The target is a polyketide cyclase from an unclassified Mycobacterium, possibly a single domain of it: MTQIDEQRTIAAPPERVFDWLLNPENLTVSRWFRQAAWVDASGPGVGATREVRTFGFWVHEQITAYDAPRSCSYRVVDGFPPVHQNGTLTCSPSGGGTHVDWVSRYTIAARGGGKVLEVLTAPLMRLFVFRAILTGCAKALEKS

The starting nanobody, numbered sequentially along its chain: EVQLVESGGGLVQAGGSLRLSCVASGITIEDETMAWYRQPPGNERDWVATIMLSGTKYADSVKGRFTVSRDNAKNTLYLQMNSLEPEDTATYYCWDLFLKIWGQGTLVTVSS

Computed backbone of the complex, before any changes:
Amino acid sequence: MTQIDEQRTIAAPPERVFDWLLNPENLTVSRWFRQAAWVDASGPGVGATREVRTFGFWVHEQITAYDAPRSCSYRVVDGFPPVHQNGTLTCSPSGGGTHVDWVSRYTIAARGGGKVLEVLTAPLMRLFVFRAILTGCAKALEKS
Amino acid sequence: EVQLVESGGGLVQAGGSLRLSCVASGITIEDETMAWYRQPPGNERDWVATIMLSGTKYADSVKGRFTVSRDNAKNTLYLQMNSLEPEDTATYYCWDLFLKIWGQGTLVTVSS
Repeated sequence: MTQIDEQRTIAAPPERVFDWLLNPENLTVSRWFRQAAWVDASGPGVGATREVRTFGFWVHEQITAYDAPRSCSYRVVDGFPPVHQNGTLTCSPSGGGTHVDWVSRYTIAARGGGKVLEVLTAPLMRLFVFRAILTGCAKALEKS
Repeated sequence: EVQLVESGGGLVQAGGSLRLSCVASGITIEDETMAWYRQPPGNERDWVATIMLSGTKYADSVKGRFTVSRDNAKNTLYLQMNSLEPEDTATYYCWDLFLKIWGQGTLVTVSS
């Protein structure tokens, strides 16, 4: 199992940071994601499912724990290609702003060298997905 | 131009059934995530059901009574509504999640 841990302090209140990060349309600040949306109109909360699409791939992520504006956990419940992935996003007050800690864990099947693929993909995912999204959040919220 | 056209609405007695259709043109619906919404008279649109690549999801109020499906050869989305209740009275709309386009709606009236 590979773990990615990205952190950033953002100069905005925790509620604004948390809401921005939970809006799936904002995931597309990462060029890795083409489209993302909640598939049900209930919005964020335990059981809510979002669809995230990339280049011919897709995942459905379901919220497993929800404590706004402090934390949210999710897991991949289906997708192509199949992958076991879960994550936790934590927002805590920090000097008038918000410290964000985003942990993601994933496993690529061992057939065909899955652990090697995890080691090779982890730095790319950390940079192009997690860091890009946190940077986008800071850019969107700090400029006001 | 992408269009969604709903049909199949009408008047039905409580406990009855109806099947709604949503015919798409200008887009192939096979891989689309699509949904049904409904707008009761004087109220906002409510989510009913979504069909996506991994399967289907339903609002609690219709779970077990409504079934969403699609026929890719006819490029048509369906909503089978069984055990209808007066509370199901609404204009039903077809929705494409990512293109964010609505159909014109079809009225369903459930009488007691």

All structures and outcomes here are computed, with no binding measurement behind them.

What happens when the binder takes T50L and M52N in CDR2 and L97F in CDR3? All three original residues touch the target's V39. T50 also hydrogen-bonds to its backbone, while M52 reaches the target's H60 and L97 its A37.

The candidate scores far below the starting design, which remains the running best. No reliable binding pose emerges. Losing the threonine hydroxyl while reshaping the surface around V39 may be too disruptive, but no single mutation can be blamed.

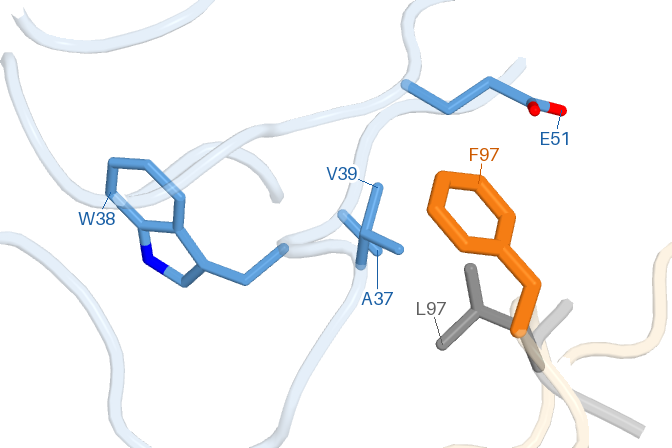
L97F near the target's A37, W38, V39 and E51, with the old side chain gray, the new one orange and target residues blue. These views use one predicted model apiece and draw its polar contacts as dashes; the discussion ignores those that don't recur across predictions.

How does L53W fare, enlarging a CDR2 leucine that rests against the target's W58?

It ranks worse and is dropped. The tryptophan still meets W58, but the binder's neighboring S54 loses its packing against the target's W58 and H60, while gaining a hydrogen bond to D78. The larger ring probably shifts the loop without finding any new partner itself.

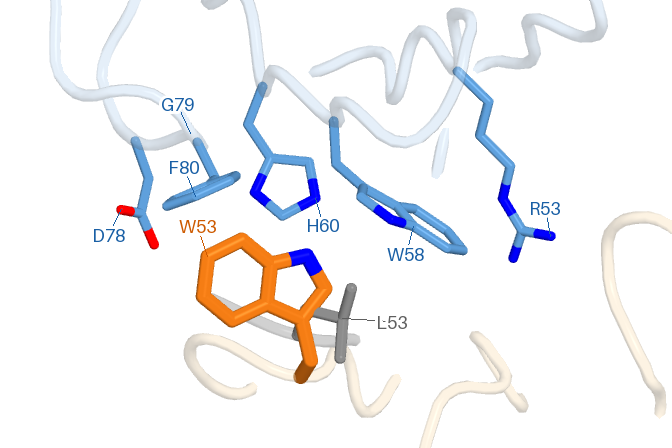
L53W with the target's R53, W58, H60 and D78.

What about T33W, S54H and K57F together? In CDR1, T33 hydrogen-bonds to the target's E51. In CDR2, S54 touches the target's W58, H60 and D78, and K57 forms a salt bridge with D40 plus hydrogen bonds to T49 and the G47 backbone.

The combination is predicted to be severely damaging, so the starting design stays. Its placement on the target is uncertain. Three rings replace polar side chains, and phenylalanine can make none of the lysine's bonds, which plausibly contributes.

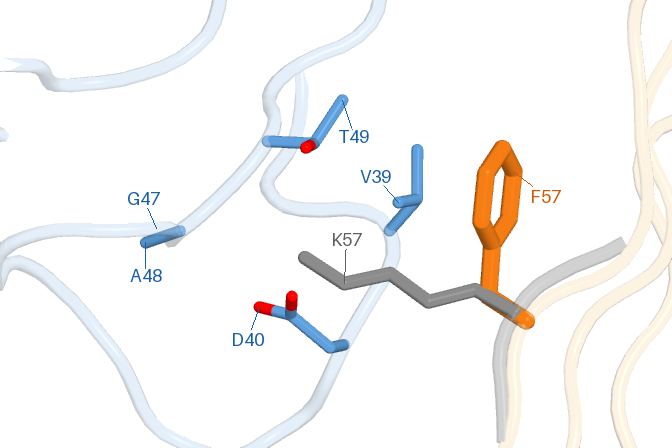
K57F, laid onto the earlier design's pose, with the target's D40, G47 and T49.

Suppose the mutations are T50F and K57S, replacing the threonine bonded to the target's V39 backbone and the lysine paired with its D40. What follows?

Predicted affinity is much lower, and neither is kept. The model cannot settle on a complex. Phenylalanine has no hydroxyl, and serine is short and uncharged, so the binder probably loses two holds on the same target loop.

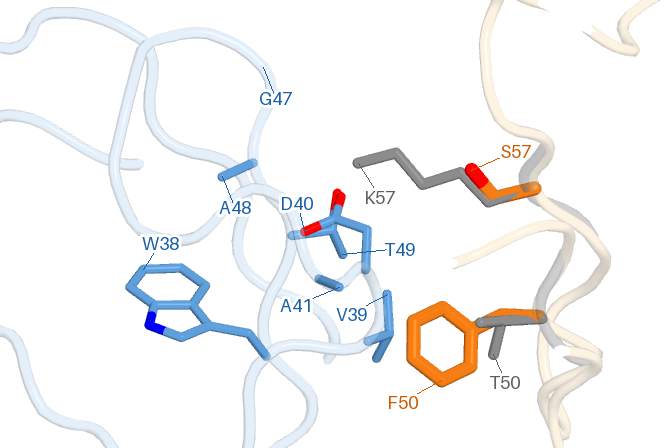
K57S and T50F, laid onto the earlier design's pose, with the target's V39, D40, G47 and T49.

What comes of T33H with M52L, where T33 bonds to the target's E51 and M52 lies against its V39 and H60?

This candidate ranks far worse and is set aside, with no trustworthy pose. A rigid ring may not fit the threonine's space, and branched leucine may follow the surface less well than methionine. The pair does not separate these possibilities.

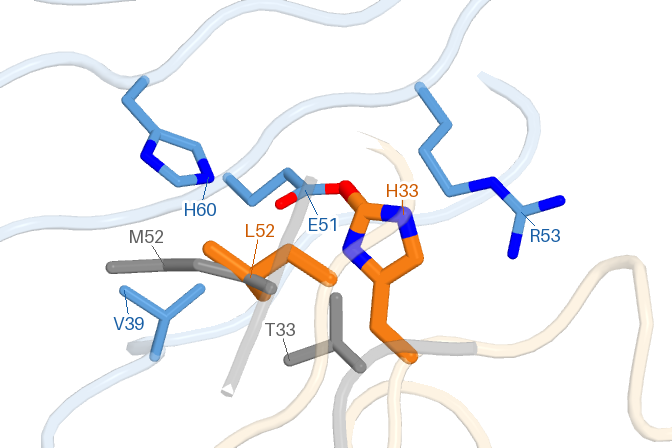
M52L and T33H with the target's V39, E51, R53 and H60.

How does the binder respond to T33N and L53E, which alter its hydrogen bond donor to the target's E51 and its leucine against W58?

It scores far below the running best, so both are discarded. There is no dependable pose to inspect. One possible cost is the new negative charge, placed beside an aromatic ring and near the target's acidic E51 and D78.

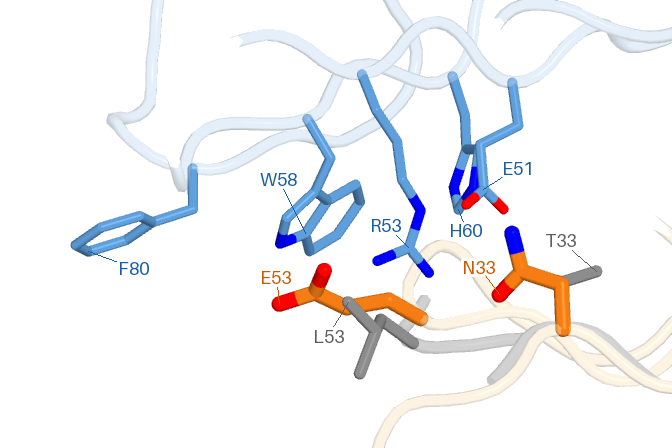
T33N and L53E, laid onto the earlier design's pose, with the target's E51, R53, W58 and H60.

What does M52W do alone, replacing the methionine that touches the target's V39 and H60?

It is predicted to be advantageous and becomes the running best. The tryptophan leaves V39, lies against the target's W58 and H60, and hydrogen-bonds to D78. The binder's T33 gains a bond to the target's R53, and S54 gives up H60 and trades its packing with D78 for a hydrogen bond. Tryptophan likely suits this aromatic and acidic patch because it offers both a broad ring and an NH donor.

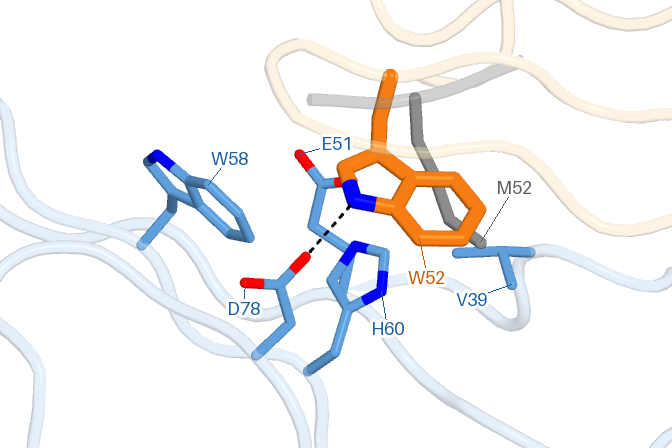
M52W with the target's V39, W58, H60 and D78.

With W52 in place, what is the effect of K57N and K100T? The binder's K57 pairs with the target's D40 and bonds to G47 and T49, while K100 in CDR3 pairs with E25.

Predicted affinity is far lower, and both lysines stay. No clear docking arrangement is found. Shorter, neutral side chains cannot form either salt bridge, a likely cause, though the share of each is unknown.

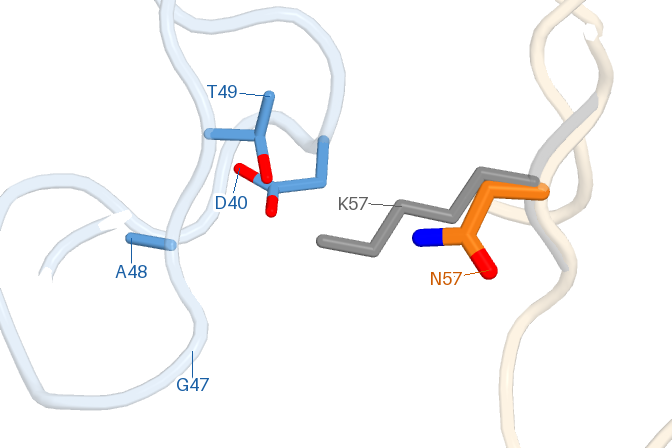
K57N, laid onto the earlier design's pose, with the target's D40, G47 and T49.

Where do L53R, K57R and F98P lead? L53 touches the target's W58 and K57 its D40, G47 and T49, while F98 in CDR3 spreads over the target's Q35, A36, A37, E51 and R53.

The candidate ranks much worse and is not carried forward. Its pose is unresolved. Proline removes a broad aromatic contact and constrains the backbone, which could explain the drop. Arginine keeps the charge at binder position 57, but cannot be judged separately here.

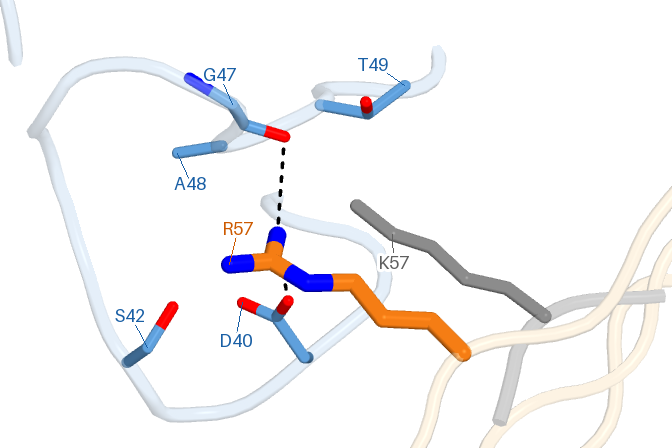
K57R with the target's D40, S42, G47 and T49.

What if CDR2 takes L53H and S54E? Both current residues touch the target's W58, and S54 also hydrogen-bonds to D78.

The pair scores below the running best and is dropped. Histidine only grazes W58, and glutamate finds no lasting partner. Thinner packing and repulsion between the glutamate and the target's D78 are plausible reasons.

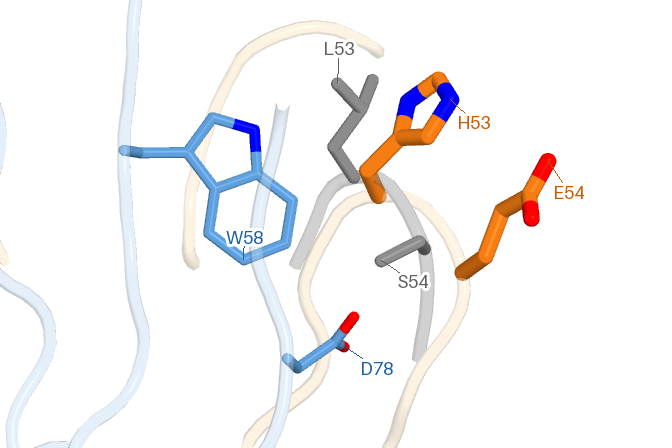
S54E and L53H with the target's W58 and D78.

How do D31S and W52M compare? In CDR1, D31 bonds through its backbone to the target's R53, and W52 contacts the target's W58, H60 and D78.

They are predicted to be strongly damaging, so the W52 design stays. Serine keeps the backbone bond, methionine returns to V39 and H60, and the binder's S54 switches its hydrogen bond from D78 to H60. Undoing the tryptophan's gain probably accounts for part of the fall. The contacts show no clear cost for D31S.

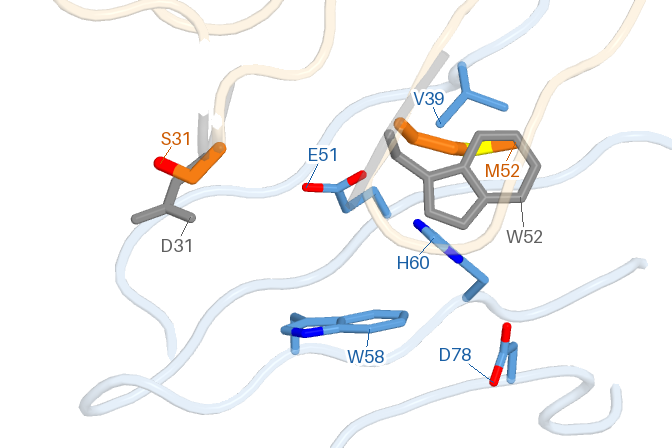
W52M and D31S with the target's V39, W58, H60 and D78.

What results from L53F, S54G and L97V? L53 and S54 lie against the target's W58, S54 bonds to D78, and L97 touches A37 and V39.

This candidate ranks worse, leaving the running best unchanged. Phenylalanine maintains contact with W58, but glycine only brushes W58 and D78, and valine makes faint contact with A37, W38 and V39. The binder's framework W47 also loses the target's A41. The missing bond to D78 may matter, although the effects are entangled.

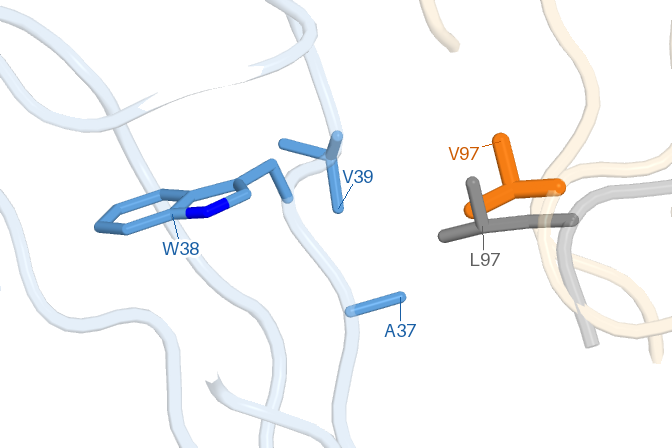
L97V with the target's A37, W38 and V39.

And T28D, W52M and L97V together? T28 in CDR1 has no stable target contact, W52 meets the target's W58, H60 and D78, and L97 its A37 and V39.

Predicted affinity is higher, and all three mutations enter the running best. D28 stays clear of the target, M52 touches V39 and H60, and V97 only skims A37 and W38. The binder's L53 now also reaches the target's E51 and R53, perhaps because the loops settle differently. The contacts explain this only partly, since W52M and L97V each appeared in a lower-ranking combination.

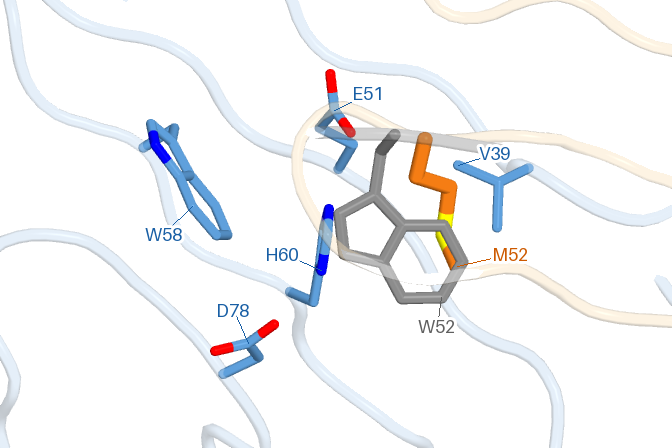
W52M with the target's V39, W58, H60 and D78.

What does reversing a charge with D31R do, at a residue whose backbone bonds to the target's R53?

It is predicted to be tolerated, ranking about level, and D31 is retained. Arginine makes the same backbone bond. The side chain appears to contribute little directly, which would explain why either charge serves.

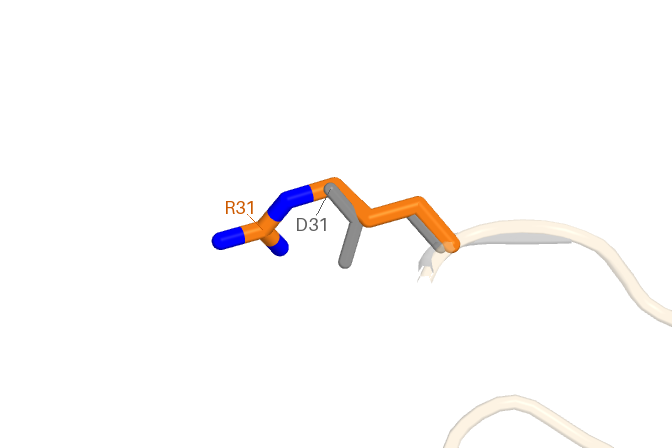
D31R, with no target residue close enough to be drawn.

How do L53I and S54R perform? The binder's L53 now touches the target's E51, R53 and W58, while S54 touches W58 and hydrogen-bonds to D78.

The candidate scores above the running best and replaces it. Isoleucine keeps all three contacts and adds a backbone hydrogen bond to E51. Arginine lies along W58 and forms a salt bridge with D78. A long, positive side chain plausibly suits an aromatic ring beside an acid, though either mutation could supply the gain.

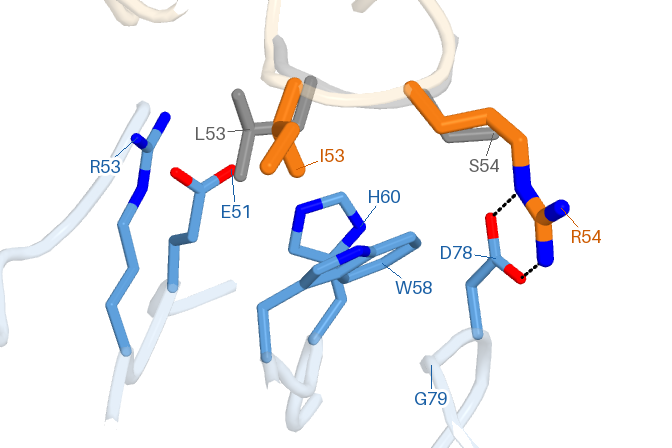
L53I and S54R with the target's E51, R53, W58 and D78.

What happens with T33H by itself, now that T33 hydrogen-bonds to both E51 and R53 of the target?

It ranks far worse, and threonine stays. No credible pose is obtained. Histidine can form hydrogen bonds, so its ring may simply be the wrong shape for this spot. That would also fit the earlier candidates carrying T33H or T33W.

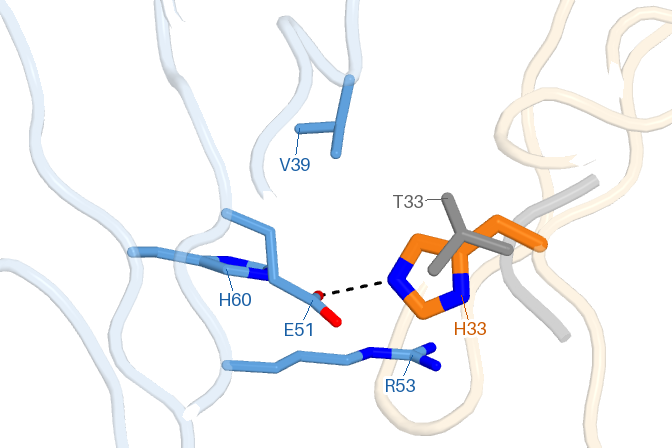
T33H with the target's V39, E51, R53 and H60.

And what of T33L, at that same threonine bonded to the target's E51 and R53?

It scores about the same, so the running best is kept. Leucine gives up both hydrogen bonds and nestles against the target's V39 and E51, while the binder's F98 loses contact with E51. Nonpolar packing seems able to replace those bonds, suggesting that fit matters more than polarity here.

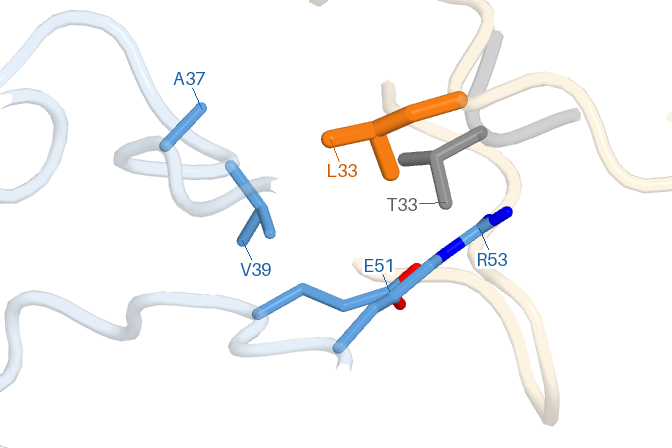
T33L with the target's A37, V39, E51 and R53.

The best design overall carries T28D, L53I, S54R and L97V, with methionine restored at position 52. It ranks far better than the start, and its interface is predicted with confidence: EVQLVESGGGLVQAGGSLRLSCVASGIDIEDETMAWYRQPPGNERDWVATIMIRGTKYADSVKGRFTVSRDNAKNTLYLQMNSLEPEDTATYYCWDVFLKIWGQGTLVTVSS

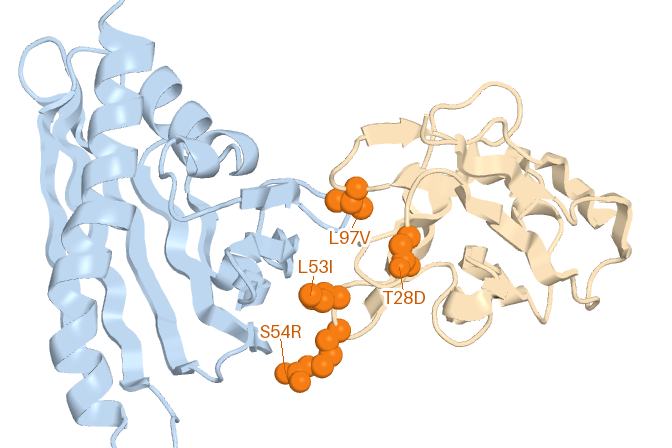
The whole final complex, with the target pale blue, the binder pale orange and side chains that differ from the start as orange spheres.

What, then, does this target want from a binder? The predictions favor an interface carried largely by CDR2. Position 53 suits an aliphatic residue against the target's E51, R53 and W58, and position 54 an arginine reaching D78. Position 52 takes methionine against V39 and H60, or tryptophan toward W58 and D78, depending on the other mutations. In CDR1, position 33 accepts threonine or leucine, and position 31 binds through its backbone.

They also favor keeping the binder's T50 for the target's V39 backbone, K57 for D40, K100 for E25 and F98 for the Q35 to A37 strand, although these were only changed in combinations. The predictions argue against histidine at binder position 33 and tryptophan at 53. Less certainly, they argue against other rings at those positions, acids at 53 or 54, and removing the lysines that pair with the target's acidic residues.